# Substitutions in a minibinder against a halocyanin domain-containing protein

The target is a halocyanin domain-containing protein from Halorubrum.

Target sequence: MRDSSRRALLAAAGTAGATALAGCADAVLPGAGGDDAGGSGDERVDRTGEETVAVDVGADDGFAYAPAHVRVDPGTTVVWEWTGKGGGHNVYAVDGSFESELVAEEGHTYERAFETPGTHEYVCTPHQTRGMRGSVKVVSPGDG

Starting binder: SSKKKIGRMVMDFRPDFLREKFGVDEGEIDLTEKTVDELYDYVMKKFEKMGGLSSDNRAFVRDNFRRMKRNVRKLAEIEAKAAAQ

Here is the predicted structure of the unmutated complex.
């Protein structure tokens, strides 16, 4: 039971747990902070060099963002545009830093400029259990 | 930041919650107000077993779930209006 308790403590919300969750995932996967060598990183679309990046809300079967995962430079404005598919949607940051209205209307837009380097994850609040998620990765100034 | 880590952990608990409470994977059910309340209880129990949350992080999680419940309610209103037409 000591291994389970120790492993649970390392995975817990405490200092070791929080560090292990973020750090272990990043440290274990080569390029986790940048590129995935052969993994799902192919879903992150490179939009560096663009001043404005469009993301559809309600793509595919109506329960997706397209592109779901983008890479941008600091200062890029991301414009989410509702397609009218899949009913009501929003854009809600998992860290609470931004939230759009929840609307169903085709042509509704929400936009935000992204300055802070790092990955900004978001969900459609009511459809998060359908996997309706996205992210904006803002590159570090030295990477661009 | 600690809010980014906490928010990600809340998101990561959902697949386990769905499997344990409903026997389903992601993509099979939508959230309801009741399910949001059940998820909140599940998440808070997970954090307590992990040593608990600071008061600031606890308030963040509570606010996150309050907003989630509001948005689920608004979706239900949108769907009800569409069905009445």
């Amino acid at each position: 039971m000591r291994d389970s308790s120790r492993r649970a403590l390392l995975a817990a919300a405490g200092t070791a747990g929080a560090t292990a969750l973020a750090g272990c995932a990043d440290a274990v996967l080569p390029g986790a902070g940048g590129d995935d060598a052969g993994g799902s990183g192919d879903e992150r679309v490179d939009r560096t060099g663009e001043e404005t990046v469009a993301v559809d809300v309600g793509a595919d079967d109506g329960f997706a963002y397209a592109p779901a995962h983008v890479r941008v430079d600091p200062g890029t404005t991301v414009v989410w545009e509702w397609t009218g598919k899949g009913g009501g949607h929003n854009v809600y940051a998992v860290d609470g830093s931004f939230e759009s209205e929840l609307v169903a209307e085709e042509g509704h837009t929400y936009e935000r400029a992204f300055e802070t380097p790092g990955t900004h994850e978001y969900v459609c609040t009511p459809h998060q259990t359908r996997g309706m998620r996205g992210s904006v990765k803002v590159v570090s100034p030295g990477d661009g | 930041s600690s809010k980014k880590k906490i928010g990600r952990m809340v998101m990561d608990f959902r697949p386990d919650f769905l499997r344990e409470k409903f026997g389903v994977d992601e993509g099979e059910i939508d959230l309801t107000e009741k399910t949001v309340d059940e998820l909140y209880d599940y998440v808070m129990k997970k954090f307590e077993k992990m040593g608990g949350l600071s008061s600031d992080n606890r308030a963040f999680v509570r606010d996150n779930f309050r907003r989630m419940k509001r948005n689920v309610r608004k979706l239900a209103e949108i769907e009800a209006k569409a069905a009445a037409q």

Every structure here is computed, and every binding outcome comes from a prediction about the interface, not a measurement.

## Variant 1: E26T + L31M

In the binder's loop, E26 forms a salt bridge with target R133 and touches T129, while L31 rests against target Q128 and T129. What happens with threonine and methionine there?

Result: Predicted binding is much weaker, so the starting design stays. The binder shifts, and both new residues contact only target T129. Losing the salt bridge is a plausible cause, though neither substitution is tested alone.

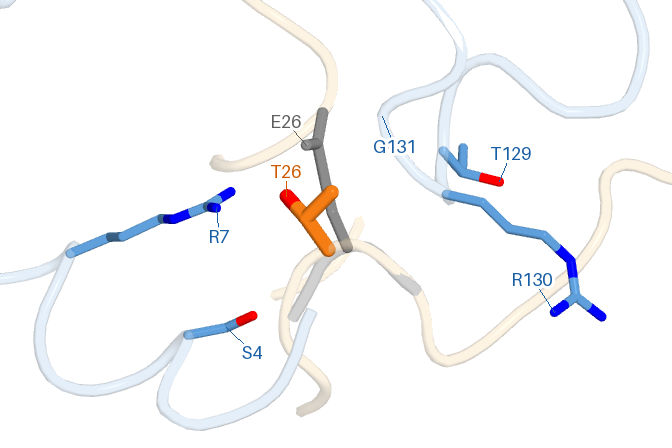
E26T with target S4, R7, T129, R130 and G131; the old side chain is gray, the new one orange and the target's residues blue. Each close-up shows one of several predicted models, with close polar atoms joined by dashes; a bond that most other predictions lack is treated as absent in the text.

## Variant 2: K3R + R14D

On binder helix 1, K3 grazes target V94 and D95. Binder R14 hydrogen-bonds to target Q128 but lies near the similarly charged R133. How does the pair of substitutions fare?

Result: It is predicted to bind worse and is dropped. R3 only grazes target D95, D14 has no stable partner, and binder L18 leaves target T129. Despite some gains elsewhere, aspartate may be too short and polar for this patch.

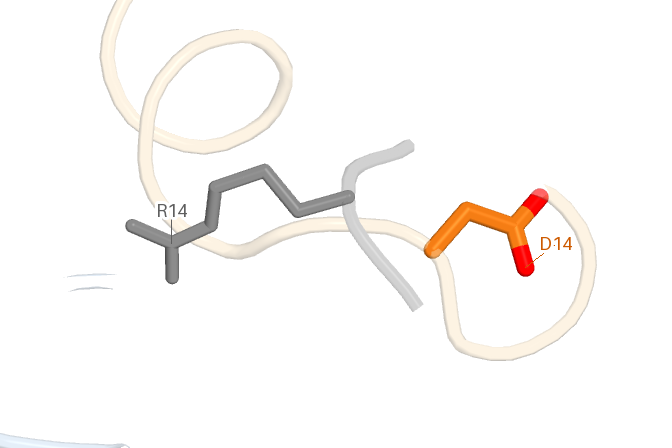
R14D, with no target residue close enough to draw.

## Variant 3: K4R + V72E

K4, on binder helix 1, hydrogen-bonds to the backbone of target T119. V72, on helix 3, sits against target P126. What do arginine and glutamate do here?

Result: The pair is predicted to be very damaging and is discarded. No reliable bound arrangement emerges. Burying a charge against a nonpolar proline could be costly, but there are no modelled contacts to confirm this.

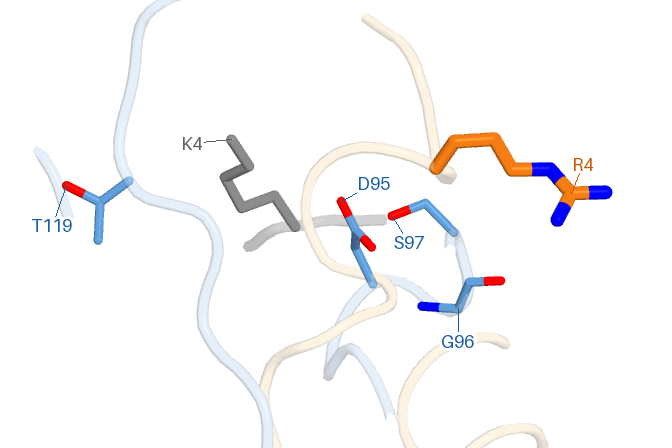
K4R laid onto the earlier pose, with target D95, G96, S97 and T119.

## Variant 4: G7I + E28K

Binder G7, on helix 1, lightly touches target V94, and loop residue E28 brushes target T129. What follows from added bulk and a reversed charge?

Result: Predicted binding is reduced, and neither substitution is kept. I7 meets target V94, K28 stays peripheral, and the binder shifts. The added bulk may disturb how helix 1 sits, although the charge reversal could also contribute.

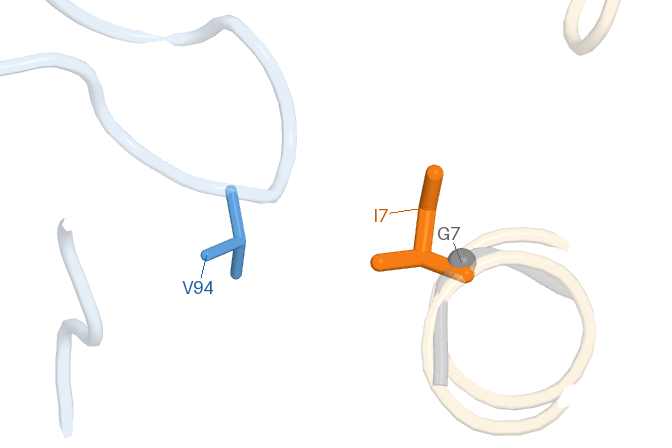
G7I with target V94.

## Variant 5: E26I + L75W

Binder E26 pairs with target R133, while L75, on helix 3, nestles against target loop residues G88, P126 and H127. How do isoleucine and tryptophan compare?

Result: The variant is predicted to bind far worse, and the starting design stands. Its position on the target is uncertain. Isoleucine cannot make the salt bridge and tryptophan may crowd the loops, so either could be responsible.

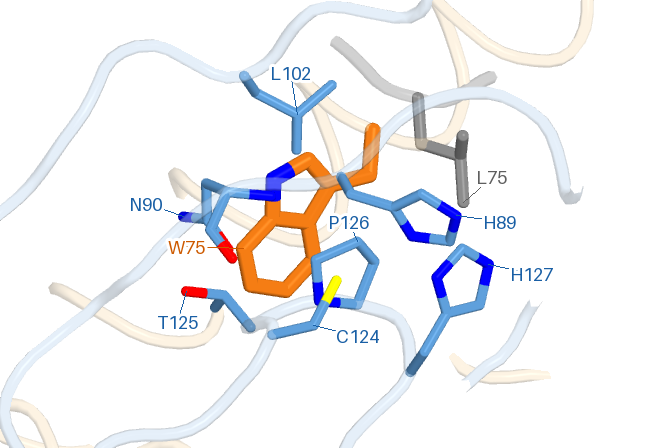
L75W laid onto the earlier pose, with target residues including L102, T125, P126 and H127.

## Variant 6: F22L

F22, on binder helix 1, makes no lasting contact with the target. Does a smaller hydrophobic residue matter here?

Result: Predicted binding is stronger, making this the best design so far. L22 has no lasting target contact either, so the contacts do not explain the gain. Altered packing within the binder is one possibility.

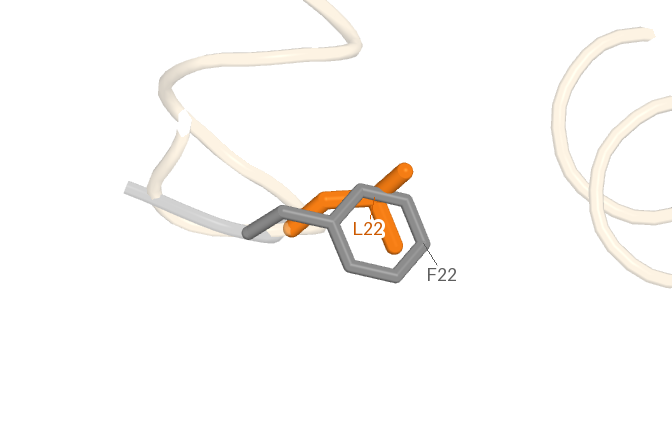
F22L, with no target residue near enough to show.

## Variant 7: G7I

Binder G7 still only skims target V94. What does isoleucine do without E28K, in the design carrying F22L?

Result: The substitution is expected to hurt and is left out. I7 presses against target V94, but binder R67 and R70 lose their salt bridges to target E99. As in variant 4, the bulk may buy a local contact at the expense of the overall fit.

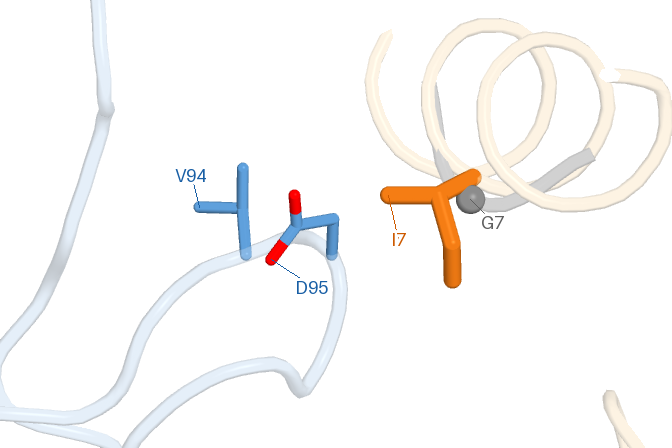
G7I with target V94 and D95.

## Variant 8: K4R

In the best design so far, binder K4 lightly contacts target D95 and T119. What does arginine alone change?

Result: It is predicted to be tolerated, with no clear gain, so K4 stays. R4 forms a salt bridge with target D95, which may only repay the cost of shedding water. This points to V72E as the likelier problem in variant 3.

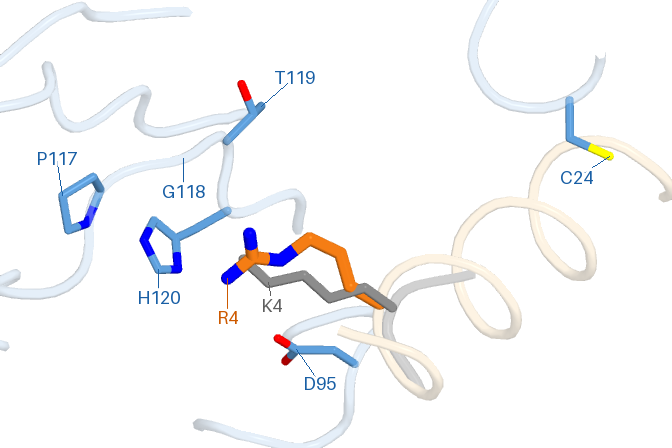
K4R with target residues including D95, G118, T119 and H120.

## Variant 9: K34E

K34, on binder helix 2, has no regular partner on the target. What does reversing its charge do?

Result: Predicted binding is essentially unchanged, and K34 is retained. E34 also stays out of contact, probably explaining the tolerance. Binder D30's packing against target R130 and binder N64's hydrogen bond to target Y92 disappear without evident cost.

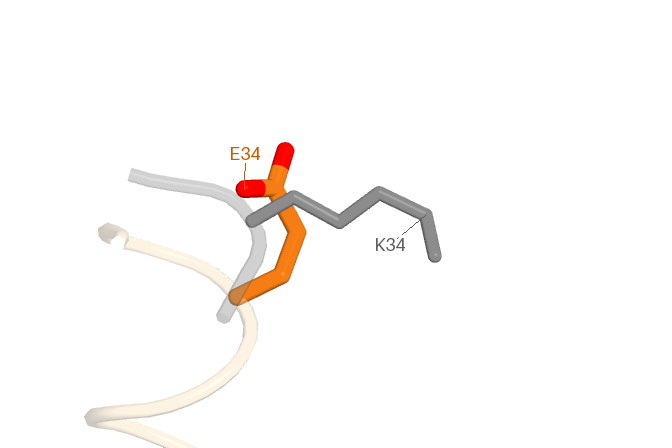
K34E, with no target residue within drawing range.

## Variant 10: R8K

R8, on binder helix 1, forms a salt bridge with E121 on a target strand. How does lysine compare?

Result: Predicted binding stays about level, and R8 remains. K8 preserves the bridge, and binder R14 gains a hydrogen bond to the backbone of target Q128. Either positive side chain appears to serve.

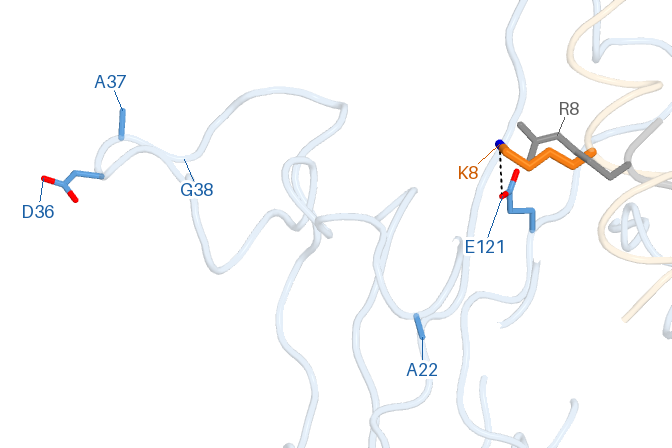
R8K with target A22, D36, A37, G38 and E121.

## Variant 11: E26I + K34E

Binder E26 bridges to target R133, whereas binder K34 has no stable contact. What happens when both are replaced?

Result: Predicted binding is greatly reduced, and the pair is rejected. The binder adopts a different pose, with I26 against target L9 and T129. Because K34E alone is tolerated, E26I is the likely cause, plausibly through loss of the charge pair.

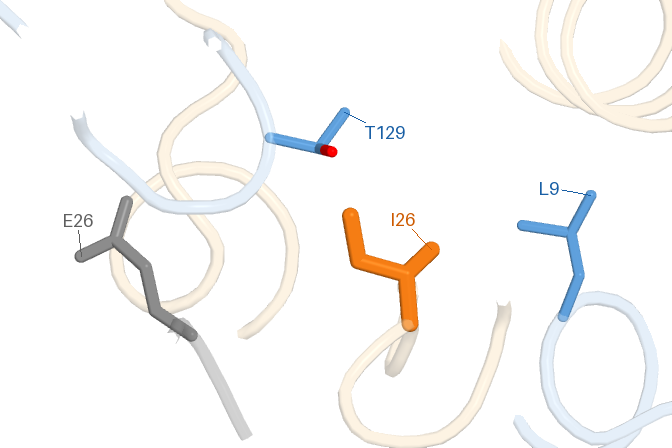
E26I with target L9 and T129.

## Variant 12: G27Y

G27, in the binder's loop, shares a backbone-to-backbone hydrogen bond with target T129. What does an aromatic side chain do here?

Result: The variant is predicted to bind worse, so glycine stays. Y27 keeps the backbone bond, lies against target R130 and G131, and hydrogen-bonds to target R133. These additions do not explain the loss; perhaps the loop needs a backbone shape that glycine adopts more easily.

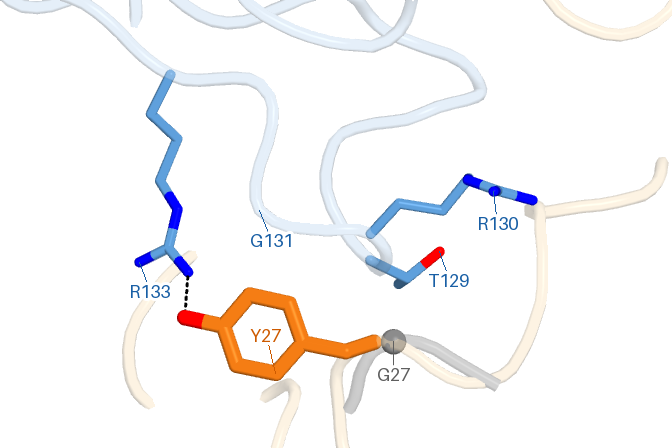
G27Y with target T129, R130, G131 and R133.

## Variant 13: G27D

Binder G27 holds target T129 through its backbone, near the target's positive R130 and R133. How does aspartate fare?

Result: It is expected to hurt severely and is not adopted. The binder shifts, D27 has no stable contact, and binder R14 leaves target Q128. With two very different replacements disfavored, glycine's backbone freedom seems important.

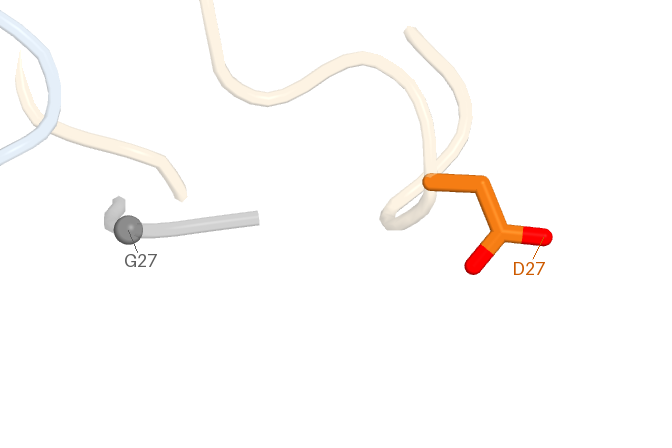
G27D, with no target residue close enough to appear.

## Variant 14: R8E + F60E

Binder R8 pairs with target E121, and F60, on helix 3, lies against target D95. What is the effect of glutamate at both positions?

Result: Predicted binding is far weaker, and both substitutions are dropped. In a shifted pose, E8 sits beside negative target D95, E60 loses contact, and binder D12 approaches target E121. Repulsion from this acidic surface is a likely contributor, though each substitution's share is unknown.

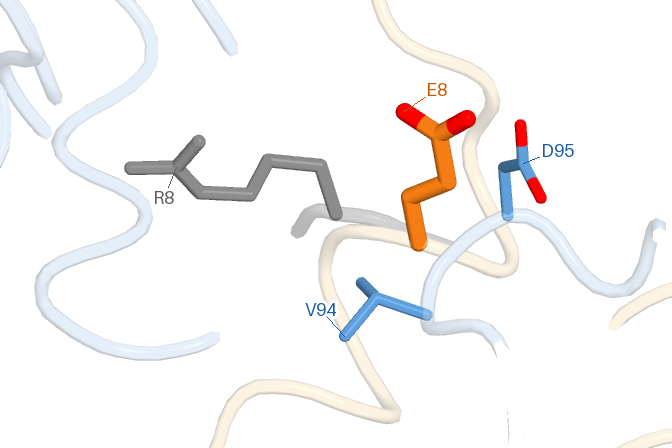
R8E with target V94 and D95.

## Variant 15: F60Y + R67T

On binder helix 3, F60 touches target D95, while R67 leans on target Y92 and forms a salt bridge with E99. What do tyrosine and threonine bring?

Result: Together they are predicted to be highly damaging and are set aside. Y60 adds hydrogen bonds to the backbone of target V94 and D95. T67 still touches target Y92 but lacks the bridge, and binder L31 loses a backbone bond to target P126. These losses may outweigh the new bonds.

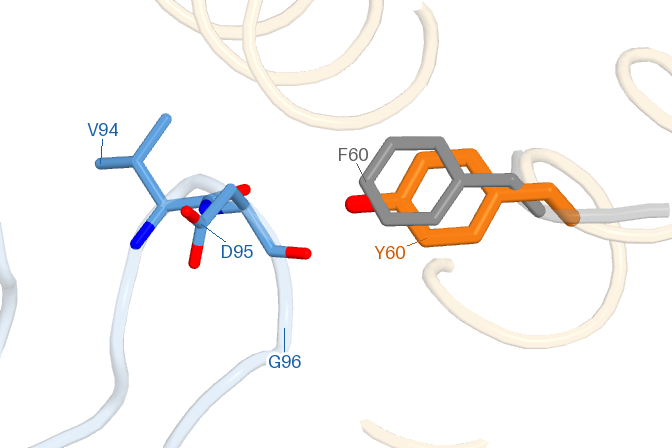
F60Y with target V94, D95 and G96.

## Variant 16: R14M + L75H

Binder R14 hydrogen-bonds to target Q128 near positive R133, and binder L75 contacts target G88, L102, P126 and H127. How do methionine and histidine perform?

Result: Predicted binding is improved, and both join F22L in the best design so far. M14 lies against target Q128 and T129, while H75 keeps the leucine's partners except H127. The pose shifts, giving binder G27 and L31 new backbone hydrogen bonds to target R130 and T129 respectively, while binder R70 loses its bridge to target E99. Relieved repulsion and a better seated loop may explain the gain, but neither substitution can be credited alone.

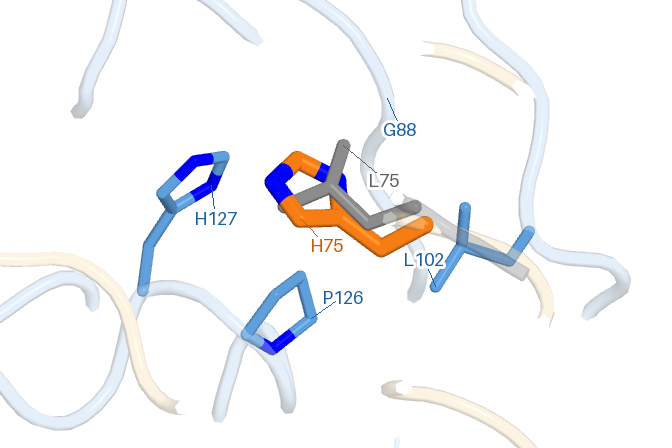
L75H with target G88, L102, P126 and H127.

## Variant 17: L18V

L18, on binder helix 1, rests on target T129. What does shortening it to valine do?

Result: Predicted binding is about the same, so L18 stays. V18 still reaches target T129, suggesting that a smaller nonpolar group suffices. Binder R67 loses its salt bridge to target E99 without clear penalty, so that bridge alone may not explain variant 15.

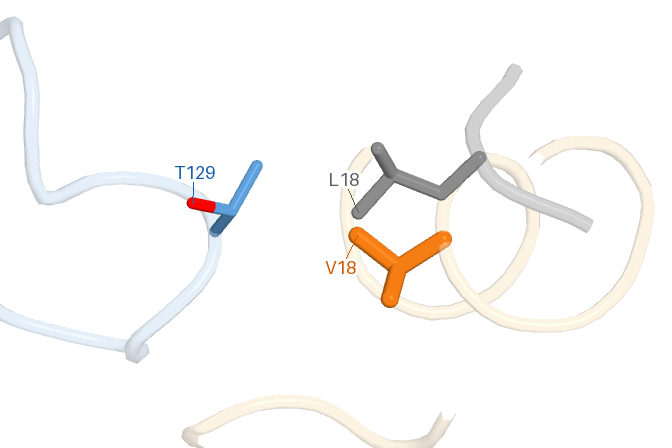
L18V with target T129.

## Variant 18: K3T + E79W

Binder K3 now rests against target D95, and E79, on helix 3, grazes target G87 and G88. What happens with threonine and tryptophan?

Result: Predicted binding is weaker, and neither is carried forward. T3 only brushes target V94 and D95, and W79 scarcely reaches target G87. The pair may give up a useful lysine contact while gaining little from the large ring.

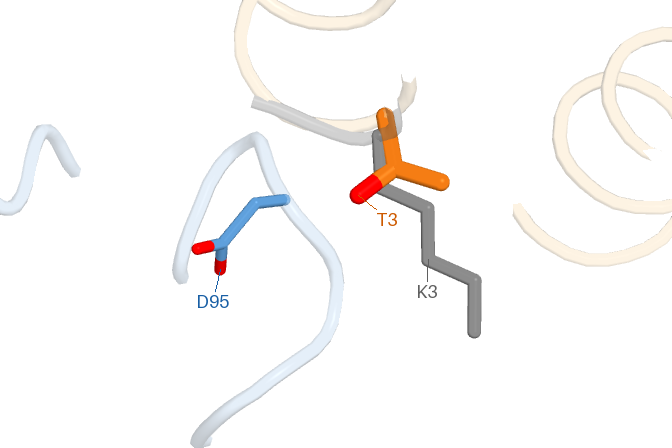
K3T with target D95.

## The final design: R14M + F22L + L75H

Variant 16 is the best overall. It is predicted to bind far better than the starting design, with a confidently modelled interface.

Final sequence: SSKKKIGRMVMDFMPDFLREKLGVDEGEIDLTEKTVDELYDYVMKKFEKMGGLSSDNRAFVRDNFRRMKRNVRKHAEIEAKAAAQ

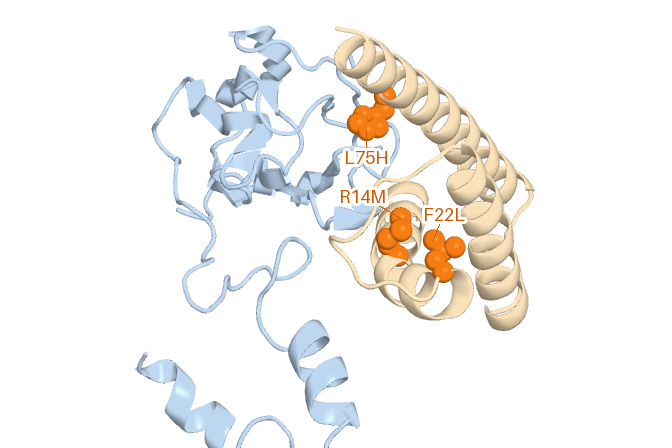
The final complex, with the target pale blue, the binder pale orange and the side chains of R14M, F22L and L75H as orange spheres.

## What this target wants from a binder

The predictions favor a binder loop that grips target P126, T129 and R130 through backbone hydrogen bonds from positions 27, 29 and 31. Glycine is preferred at 27 and glutamate at 26, opposite target R133. Binder D30 adds a salt bridge to target R130.

On binder helix 1, they favor arginine or lysine at 8 for target E121, glycine over isoleucine at 7, and leucine over phenylalanine at 22. Nonpolar side chains at 11, 14 and 18 cover target V123, R133, Q128 and T129, with methionine at 14 supported only alongside histidine at 75.

On helix 3, the favored design keeps F60 against target D95, N64 and R67 against target Y92, and N71 hydrogen-bonded to target E99. Binder M68, H75 and I78 cover the target loops around L102, T125 and P126.

The predictions argue against removing the binder's charge at 26, adding side chains at 27, placing acids at both 8 and 60, combining F60Y with R67T, and probably putting glutamate at 72. Extra contacts alone do not assure stronger predicted binding; preserving the loop's fit and matching the target's charges appear to matter more.